# Shaping a nanobody against a DUF6171 family protein

Our target is a DUF6171 family protein from Bacillaceae.

Target sequence: MTCRTCQQKKSFTVEEAAALVADQLALEPVLAEEETVSARLAICSACPSLTADHTCAHCGCFVVFRASLPDKRCPYPDGDRWQRL

Starting nanobody: QVQLVESGGGLVQAGGSLRLSCAASGRIDSDNLMGWFRQAPGKEREFVAAIFRKKGSTYYADSVKGRFTISRDNAKNTVYLQMNSLKPEDTAVYYCAALDLRLTLKRVRPTFYWGQGTQVTVSS

Backbone model:
């Protein structure tokens, strides 16, 4: 499943972003465990590539959305900052 | 709503040990992730270690694995970072943090409570 918010290049209100992420996550057959999501988000919160819009500069996804996908990895160019999370 | 107070920082020689404490006050949602970040001068803040308070699962940055141990005392609402075999490159301000996962999901942005920071200086 691709990140649908990554294909849009406009800013979103908090309410719009929340609705989009919730709608996209509802379509996923499997979500990462809360522990995994939380650990991934802790790493993203310290990453220099986290934008002011709370997306990753490398993939354009909201980090909350991408971190919730069990098969996705961190797209950082110099190496996966999530490692095996 | 949640206050985090770090303690235990200081000056230590390389190879030495310190134990940091982070006491939480206020309401904390169940099974919140708590942990430690650090920031050295001129560098970006980096993740160090985290623990889930209820389940006890732990996570470590590669740079500290085998040397640092995170633990908890839920009766005291406190997490600890035991730092052994300290190196000069561990010199940084260490910040305690707690993830508010519910608000993070609601607002679609990572939302943390942060402590004030405690200085750790490792001399050669």
């Amino acid at each position: 499943m691709t990140c649908r918010t990554c294909q849009q290049k406009k800013s979103f209100t908090v309410e719009e972003a929340a609705a989009l992420v919730a709608d996209q996550l509802a379509l996923e057959p499997v979500l990462a465990e809360e522990e995994t999501v939380s650990a991934r988000l802790a790493i993203c919160s310290a990453c220099p590539s986290l934008t002011a819009d709370h997306t990753c500069a490398h993939c354009g996804c909201f980090v909350v959305f991408r971190a919730s996908l069990p098969d996705k990895r961190c797209p950082y160019p110099d190496g996966d900052r999530w490692q095996r999370l | 709503q949640v206050q985090l107070v770090e303690s235990g920082g200081g000056l230590v020689q390389a190879g030495g040990s310190l134990r940091l404490s982070c006491a939480a006050s206020g309401r904390i949602d169940s099974d919140n992730l708590m942990g430690w970040f650090r920031q050295a001068p001129g560098k970006e803040r980096e993740f160090v270690a985290a623990i889930f308070r209820k389940k006890g699962s732990t996570y470590y940055a590669d740079s500290v694995k085998g040397r640092f141990t995170i633990s908890r005392d839920n009766a005291k609402n406190t997490v600890y970072l035991q730092m052994n075999s300290l190196k000069p490159e561990d010199t940084a301000v260490y910040y305690c943090a707690a993830l508010d996962l519910r608000l993070t999901l609601k607002r679609v942005r990572p939302t943390f409570y942060w402590g004030q920071g405690t200085q750790v200086t490792v001399s050669s």

Every structure and outcome here is computed by a model, so treat them as plausible predictions that no experiment has checked.

## CDR3 and CDR1

We begin in the nanobody's CDR3, numbering sequentially along each chain, with threonine 104 to valine. This mutant ranks far lower than the start. Thr104 only grazes the target's Leu41 and Val64, yet with valine the model cannot place the nanobody reliably. The side chains are similar in size, so perhaps the threonine hydroxyl helps shape the loop. The start remains our running best.

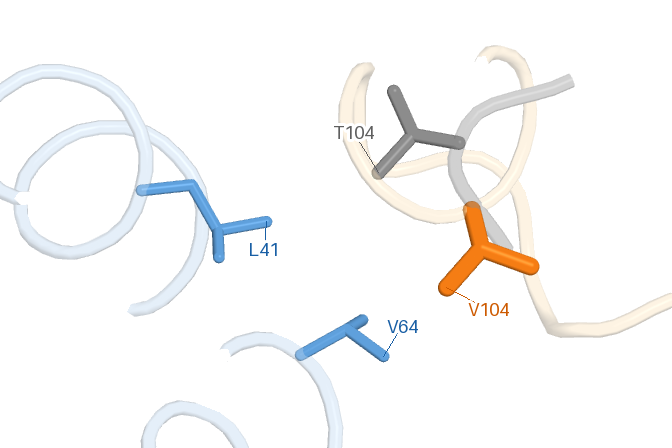
Threonine 104 to valine, with the old side chain in gray, the new one in orange and target residues Leu41 and Val64 in blue. The close-ups each come from a single predicted structure, whose polar contacts are dashed; some don't hold up in repeat predictions, and the text doesn't count them.

Now take four swaps together: aspartate 31 to asparagine in CDR1, and leucine 103 to arginine, arginine 107 to serine and proline 110 to leucine in CDR3. Predicted binding is stronger, and this becomes the running best.

Asp31 sits near a like charge, the target's Glu35, whereas neutral Asn31 rests against its Glu34. Pro110 lies on the target's His54 and Val63, while Leu110 reaches its Leu41 and Val64 and makes a backbone hydrogen bond to His54. Arg103 and Ser107 make only glancing contact. The pose shifts too: the nanobody's Val108 gains a backbone hydrogen bond with target Ala18, while its Tyr59 leaves target Ala39 and Leu85. Less repulsion and better hydrophobic packing may both contribute, but we cannot credit any single swap.

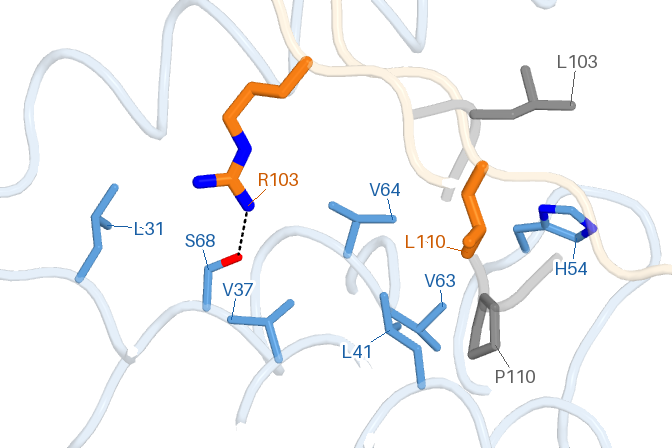
Proline 110 to leucine and leucine 103 to arginine, with the old binder laid onto the new pose near target residues including Leu41, His54 and Val64.

Next comes leucine 101 to methionine in CDR3, which ranks far lower. Leu101 sits against the target's Val64, and with methionine no dependable pose emerges. Both are hydrophobic, so the compact, branched shape of leucine may be what counts.

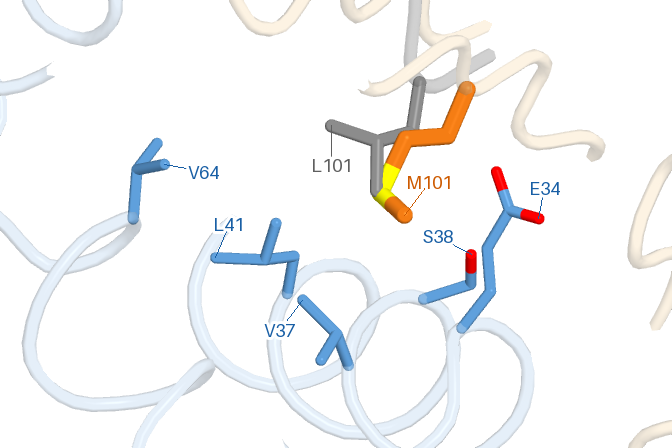
Leucine 101 to methionine, with target residues Glu34, Val37, Ser38, Leu41 and Val64.

Back in CDR1, we change asparagine 31 to isoleucine. The mutant ranks higher and takes over as the running best. Asn31 touches the target's Glu34, but Ile31 has no consistent partner, so its own contacts do not explain the gain. Elsewhere, the nanobody's Leu33, Glu44 and Leu99 pick up contacts with target Ala42, Pro48 and Ser38, respectively, which suggests an indirect effect on how the binder sits.

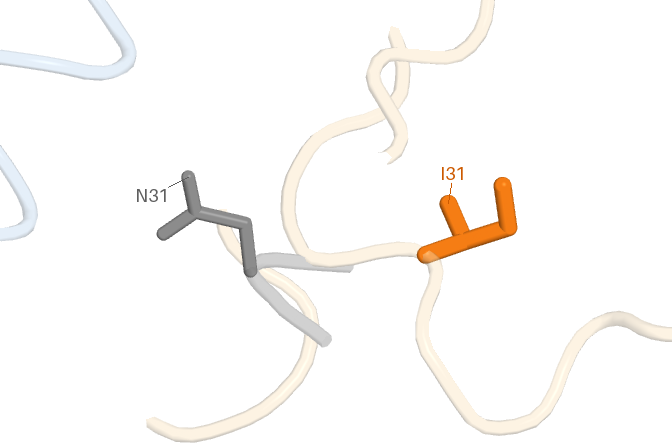
Asparagine 31 to isoleucine, with the old binder laid onto the new pose and no target residue near enough to draw.

## Along the target's central helix

What about serine 57 to arginine in CDR2, together with phenylalanine 112 to histidine in CDR3? Predicted binding is much weaker. Ser57 hydrogen-bonds to the target's Glu35, early in the central helix, and Phe112 covers target Leu41, Ser45, Leu50 and His54. The mutant has no trustworthy pose. Arginine may be too long despite its suitable charge, or histidine too polar for a patch lined with leucines.

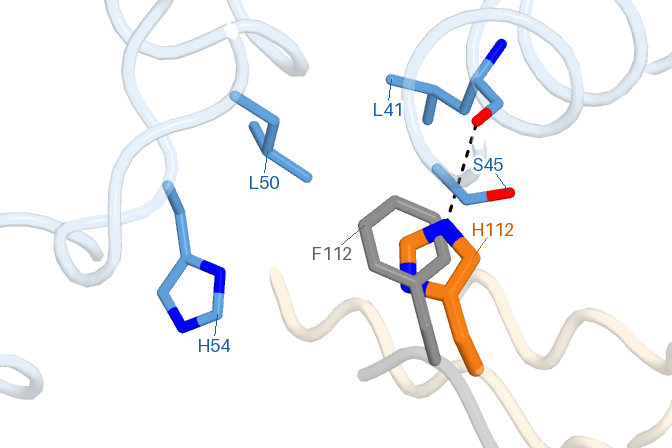
Phenylalanine 112 to histidine, with target residues Leu41, Ser45, Leu50 and His54.

Changing leucine 99 to lysine in CDR3 gives a mutant that ranks far lower. Leu99 lies across the target's Ser38 and Leu41, a helical turn apart, and with lysine the model cannot settle on a complex. A likely reason is the cost of burying a charge where neither target residue can balance it.

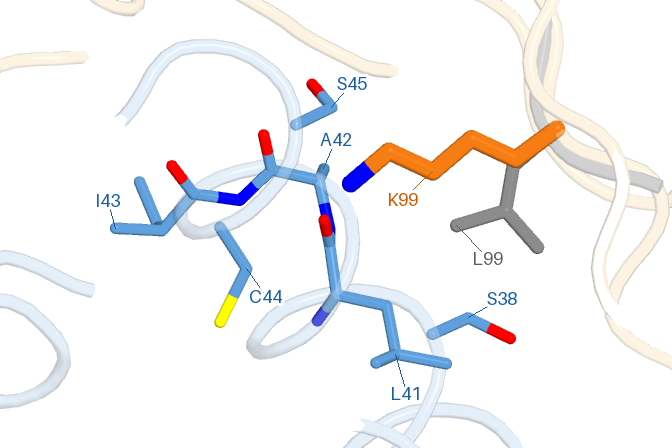
Leucine 99 to lysine, laid onto the earlier pose beside target residues including Ser38, Leu41 and Ala42.

In CDR2, we pair serine 57 to tyrosine with tyrosine 59 to asparagine. The pair ranks far below the running best. Ser57 has its hydrogen bond to the target's Glu35, which Tyr59 only brushes, and after the swaps the placement is uncertain. Both mutants with a bulky residue 57 fare badly, hinting at limited room, though each carries a second swap.

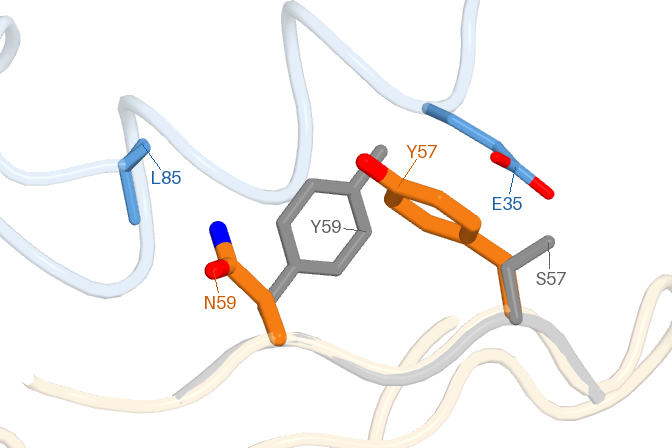
Serine 57 to tyrosine and tyrosine 59 to asparagine, laid onto the earlier pose with target residues Glu35 and Leu85.

## Between the target's N-terminal and central helices

Turn to CDR3 and arginine 109 to phenylalanine. The ranking is essentially unchanged. Arg109 skims Val14, Glu15 and Ala18 on the target's N-terminal helix. The ring of Phe109 settles onto that valine and alanine, and the nanobody's Ser107 also closes on target Ala18. A hydrophobic ring suits such a surface, but the added contact brings no clear gain, and the running best stays.

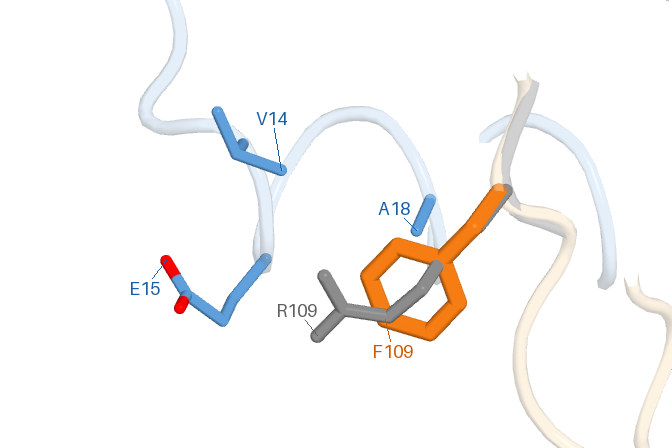
Arginine 109 to phenylalanine, with target residues Val14, Glu15 and Ala18.

With phenylalanine 52 to lysine in CDR2 and arginine 103 to methionine in CDR3, predicted binding is far weaker. In the running best, Phe52 lies on the target's Glu35 and Ser38, and Arg103 now leans on its Leu25. The mutant cannot be placed with confidence. Lysine might be expected to suit a nearby glutamate, but it lacks the ring's broad surface, and either swap could be responsible.

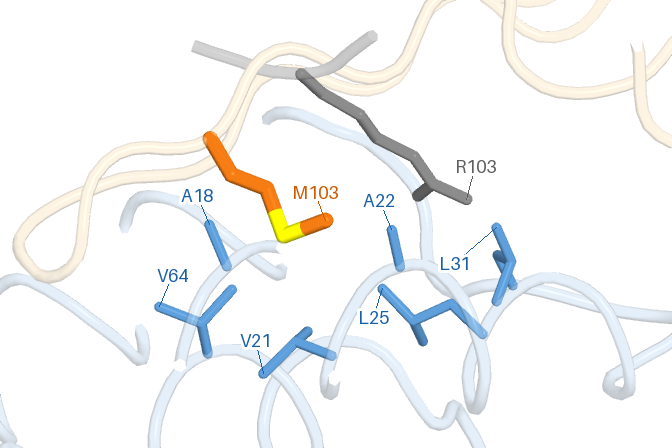
Arginine 103 to methionine, with target residues including Val21, Ala22 and Leu25.

Now combine lysine 106 to aspartate with arginine 109 to phenylalanine, both in CDR3. This mutant ranks higher, and both swaps enter the running best. Phe109 again covers the target's Val14 and Ala18, while the nanobody's Ser107 and Leu101 gain contact with target Ala18 and Leu41, respectively. Since Phe109 alone makes little difference, Asp106 appears to tip the balance, at least in its company. Its contacts don't say why: like the lysine, it merely grazes target Ala18, Ala19 and Ala22.

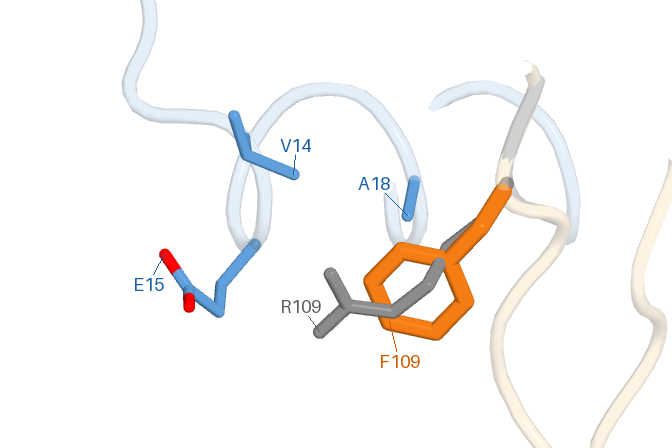
Arginine 109 to phenylalanine in the double mutant, with target residues Val14, Glu15 and Ala18.

Phenylalanine 52 to methionine, in CDR2, leaves predicted binding about where it is. Methionine keeps the ring's contacts with the target's Glu35 and Ser38, and gives up target Ala39, which the nanobody's Tyr59 picks up. A flexible hydrophobic side chain apparently suffices in this setting, but the running best keeps Phe52.

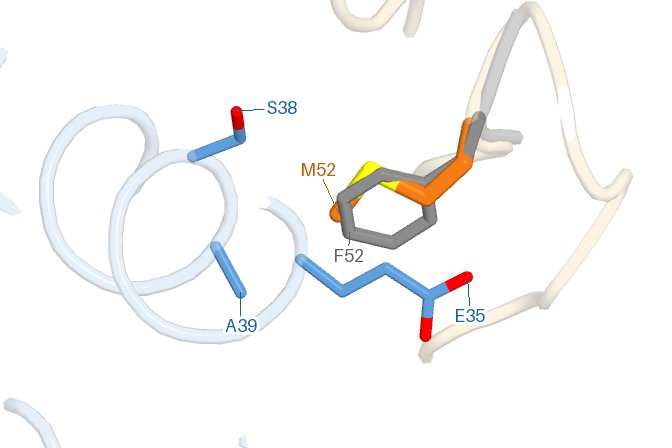
Phenylalanine 52 to methionine, with target residues Glu35, Ser38 and Ala39.

We return to CDR3 for aspartate 106 to tryptophan, and the mutant ranks far lower. Of the target alanines that Asp106 skims, Trp106 brushes only Ala18. The whole pose moves, however. The nanobody's Asn32 switches its hydrogen bond from target Glu34 to Ser38, and its Leu33 and Phe47 come away from target Ala42 and Leu85. A new salt bridge between its Asp62 and target Arg84 does not rescue it. Perhaps the large ring disturbs the loop and so reseats the binder.

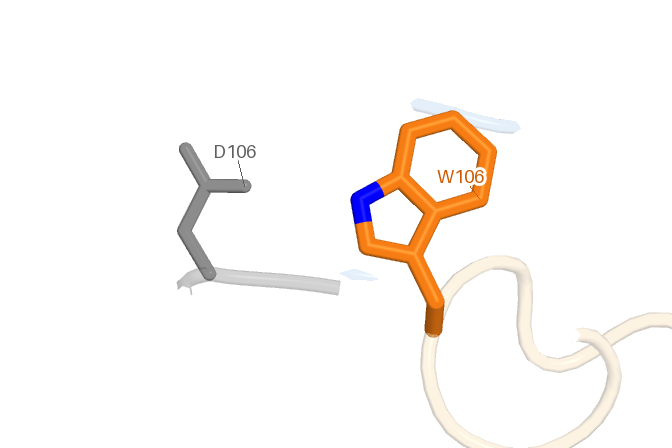
Aspartate 106 to tryptophan, with the old binder laid onto the new pose and no target residue close enough to show.

## The CDR1 edge and the CDR3 face

Suppose we change isoleucine 31 back to asparagine in CDR1. Predicted binding becomes much weaker. Ile31 has no lasting contact with the target, yet without it the model finds no convincing pose. Asparagine is tolerated in an earlier running best, but both direct comparisons favor isoleucine, possibly through the conformation of CDR1.

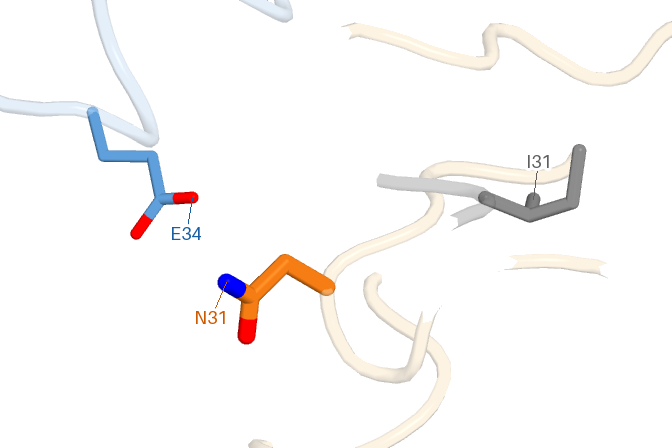
Isoleucine 31 to asparagine, laid onto the earlier pose with target residue Glu34.

The next mutant rewrites a stretch of CDR3: serine 107 to leucine, valine 108 to isoleucine, phenylalanine 109 to threonine and leucine 110 to asparagine. It ranks far lower. In the running best, the first three residues cover the target's Val14, Ala18, Val21 and Ala22, while Leu110 meets its Leu41, His54 and Val64. No reliable pose survives the swaps. Polar residues at 109 and 110 may strip away hydrophobic packing, or larger ones at 107 and 108 may crowd the helix.

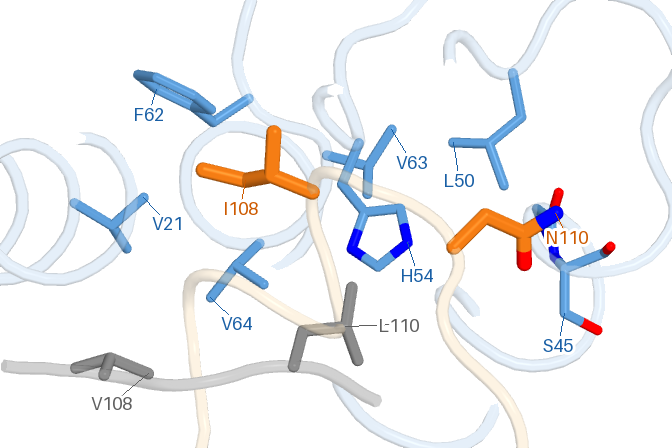
Valine 108 to isoleucine and leucine 110 to asparagine, laid onto the earlier pose with target residues including Val21, His54 and Val64.

In the same stretch, serine 107 to arginine ranks level with the running best. Ser107 touches the target's Ala18. Arginine keeps that contact, extends to target Ala19 and forms a salt bridge with target Glu15. Such a bridge may only repay the cost of pulling charges from water and ordering a long side chain. Serine stays.

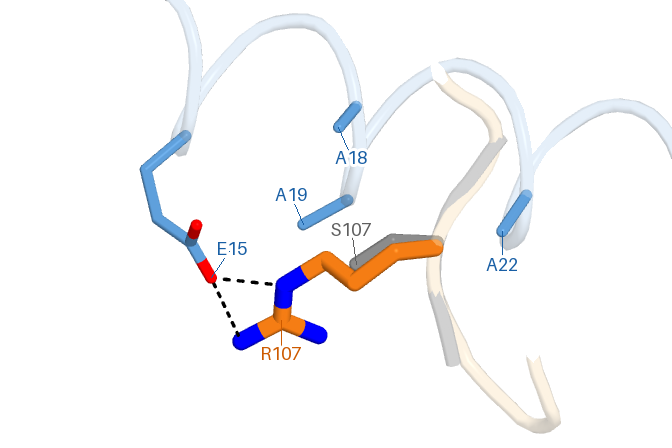
Serine 107 to arginine, with target residues Glu15, Ala18, Ala19 and Ala22.

Now put isoleucine 31 to asparagine together with phenylalanine 52 to methionine. The result is far weaker predicted binding. Asn31 just reaches the target's Glu34, and Met52 holds target Glu35 but loses Ser38 and Ala39. The nanobody's Asn32 also loses its hydrogen bond to target Glu34, and its Leu101 leaves target Leu41 and Val64. Judging from the two single mutants, the swap at 31 is the likelier cause.

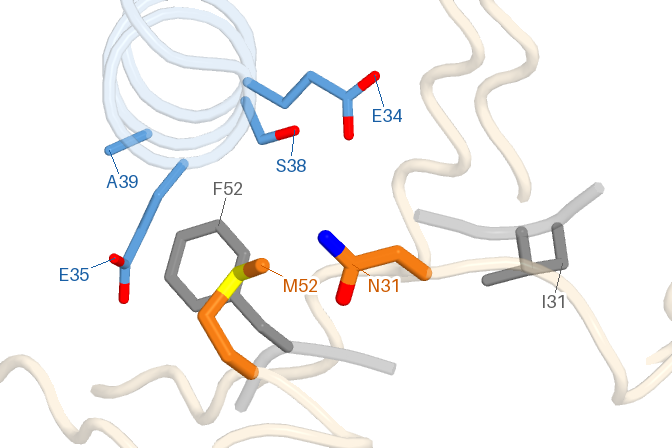
Phenylalanine 52 to methionine and isoleucine 31 to asparagine, with target residues Glu34, Glu35, Ser38 and Ala39.

## The core and rim of the interface

Consider asparagine 32 to glycine in CDR1, with leucine 101 to glutamate, leucine 110 to isoleucine and phenylalanine 112 to leucine in CDR3. This combination ranks far lower. In a shifted pose, Gly32 lacks the hydrogen bond to target Glu34, and Glu101 trades target Leu41 and Val64 for a hydrogen bond to Ser38. Ile110 keeps its backbone bond to target His54, but Leu112 touches target Ala42 and Ser45 without the ring's reach to Leu41, Leu50 and His54. Thinner hydrophobic cover is a plausible explanation, though no swap is isolated.

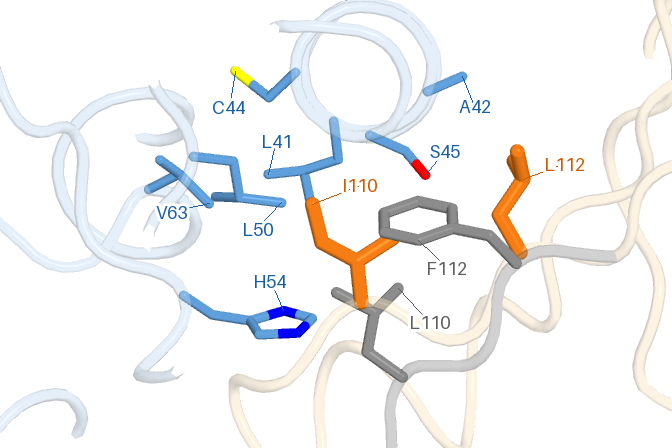
Leucine 110 to isoleucine and phenylalanine 112 to leucine, with the old binder laid onto the new pose near target residues including Leu41, Ser45 and His54.

Glycine 56 to aspartate in CDR2 comes with aspartate 106 to arginine in CDR3, and predicted binding hardly moves. Neither residue at 56 holds on to the target, and Arg106 skims the same target alanines as aspartate. The nanobody's Tyr59 gains some packing while its Leu33 and Phe52 lose some. A negative charge at 106 therefore seems dispensable, at least alongside Asp56. Neither swap is carried forward.

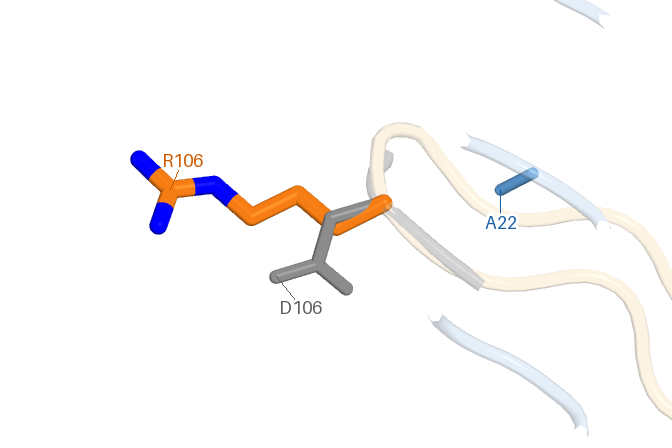
Aspartate 106 to arginine, with target residue Ala22.

Then there is leucine 99 to tyrosine in CDR3, which ranks far below the running best. Tyrosine still meets the target's Ser38 and Leu41, but the binder shifts. Its Asn32, Leu33 and Phe47 lose target Glu34, Ala42 and Leu85, respectively, and its Lys65 approaches a like charge, target Arg84. With lysine also faring badly at 99, the site seems to prefer a nonpolar side chain of moderate size.

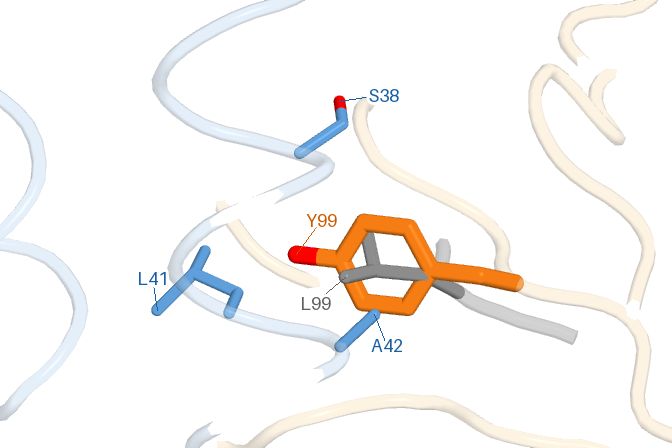
Leucine 99 to tyrosine, with target residues Ser38, Leu41 and Ala42.

## The whole interface

The best design overall is the running best that acquires Asp106 and Phe109. It also carries Ile31, Arg103, Ser107 and Leu110, ranks far higher than the start, and has a confidently predicted interface.

Final nanobody: QVQLVESGGGLVQAGGSLRLSCAASGRIDSINLMGWFRQAPGKEREFVAAIFRKKGSTYYADSVKGRFTISRDNAKNTVYLQMNSLKPEDTAVYYCAALDLRRTLDSVFLTFYWGQGTQVTVSS

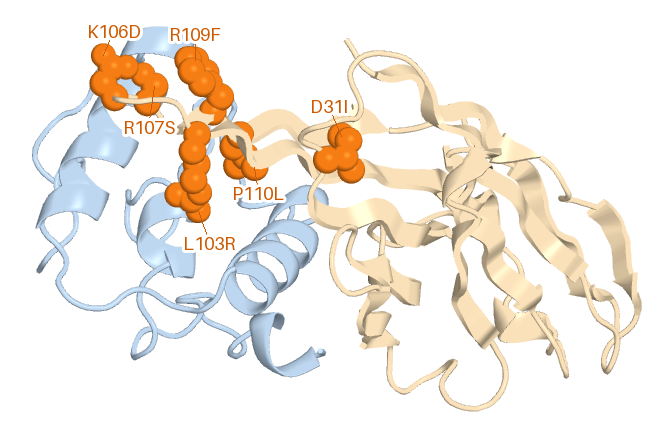
The final complex, with the target in pale blue, the nanobody in pale orange and side chains that differ from the start as orange spheres.

So what does this target want? The predictions favor hydrophobic cover over its Leu41 and the neighboring Leu50, His54 and Val64, supplied by the nanobody's leucines at 99, 101 and 110 and phenylalanine at 112. The evidence is most direct at 99 and 101, where single swaps are costly. On the target's N-terminal helix, the nanobody's Val108 and Phe109 add nonpolar packing, and backbone hydrogen bonds tie positions 108 and 110 to target Ala18 and His54.

At the target's acidic Glu34 and Glu35, the favored design offers small, neutral hydrogen-bonding residues, Asn32 and Ser57, beside phenylalanine or methionine at 52. Further along that helix lie the nanobody's Leu33 and its framework residues Phe37, Phe47 and Trp114, while its Glu44 pairs with target Arg81, although no mutant tests these positions.

The predictions argue against charge or extra bulk at 99, methionine at 101, tryptophan at 106 and, less certainly, large residues at 57. They give little reward for an added salt bridge at 107. And they favor keeping Ile31 and Thr104, which shows that a residue with almost no contact can still matter greatly to the modelled complex.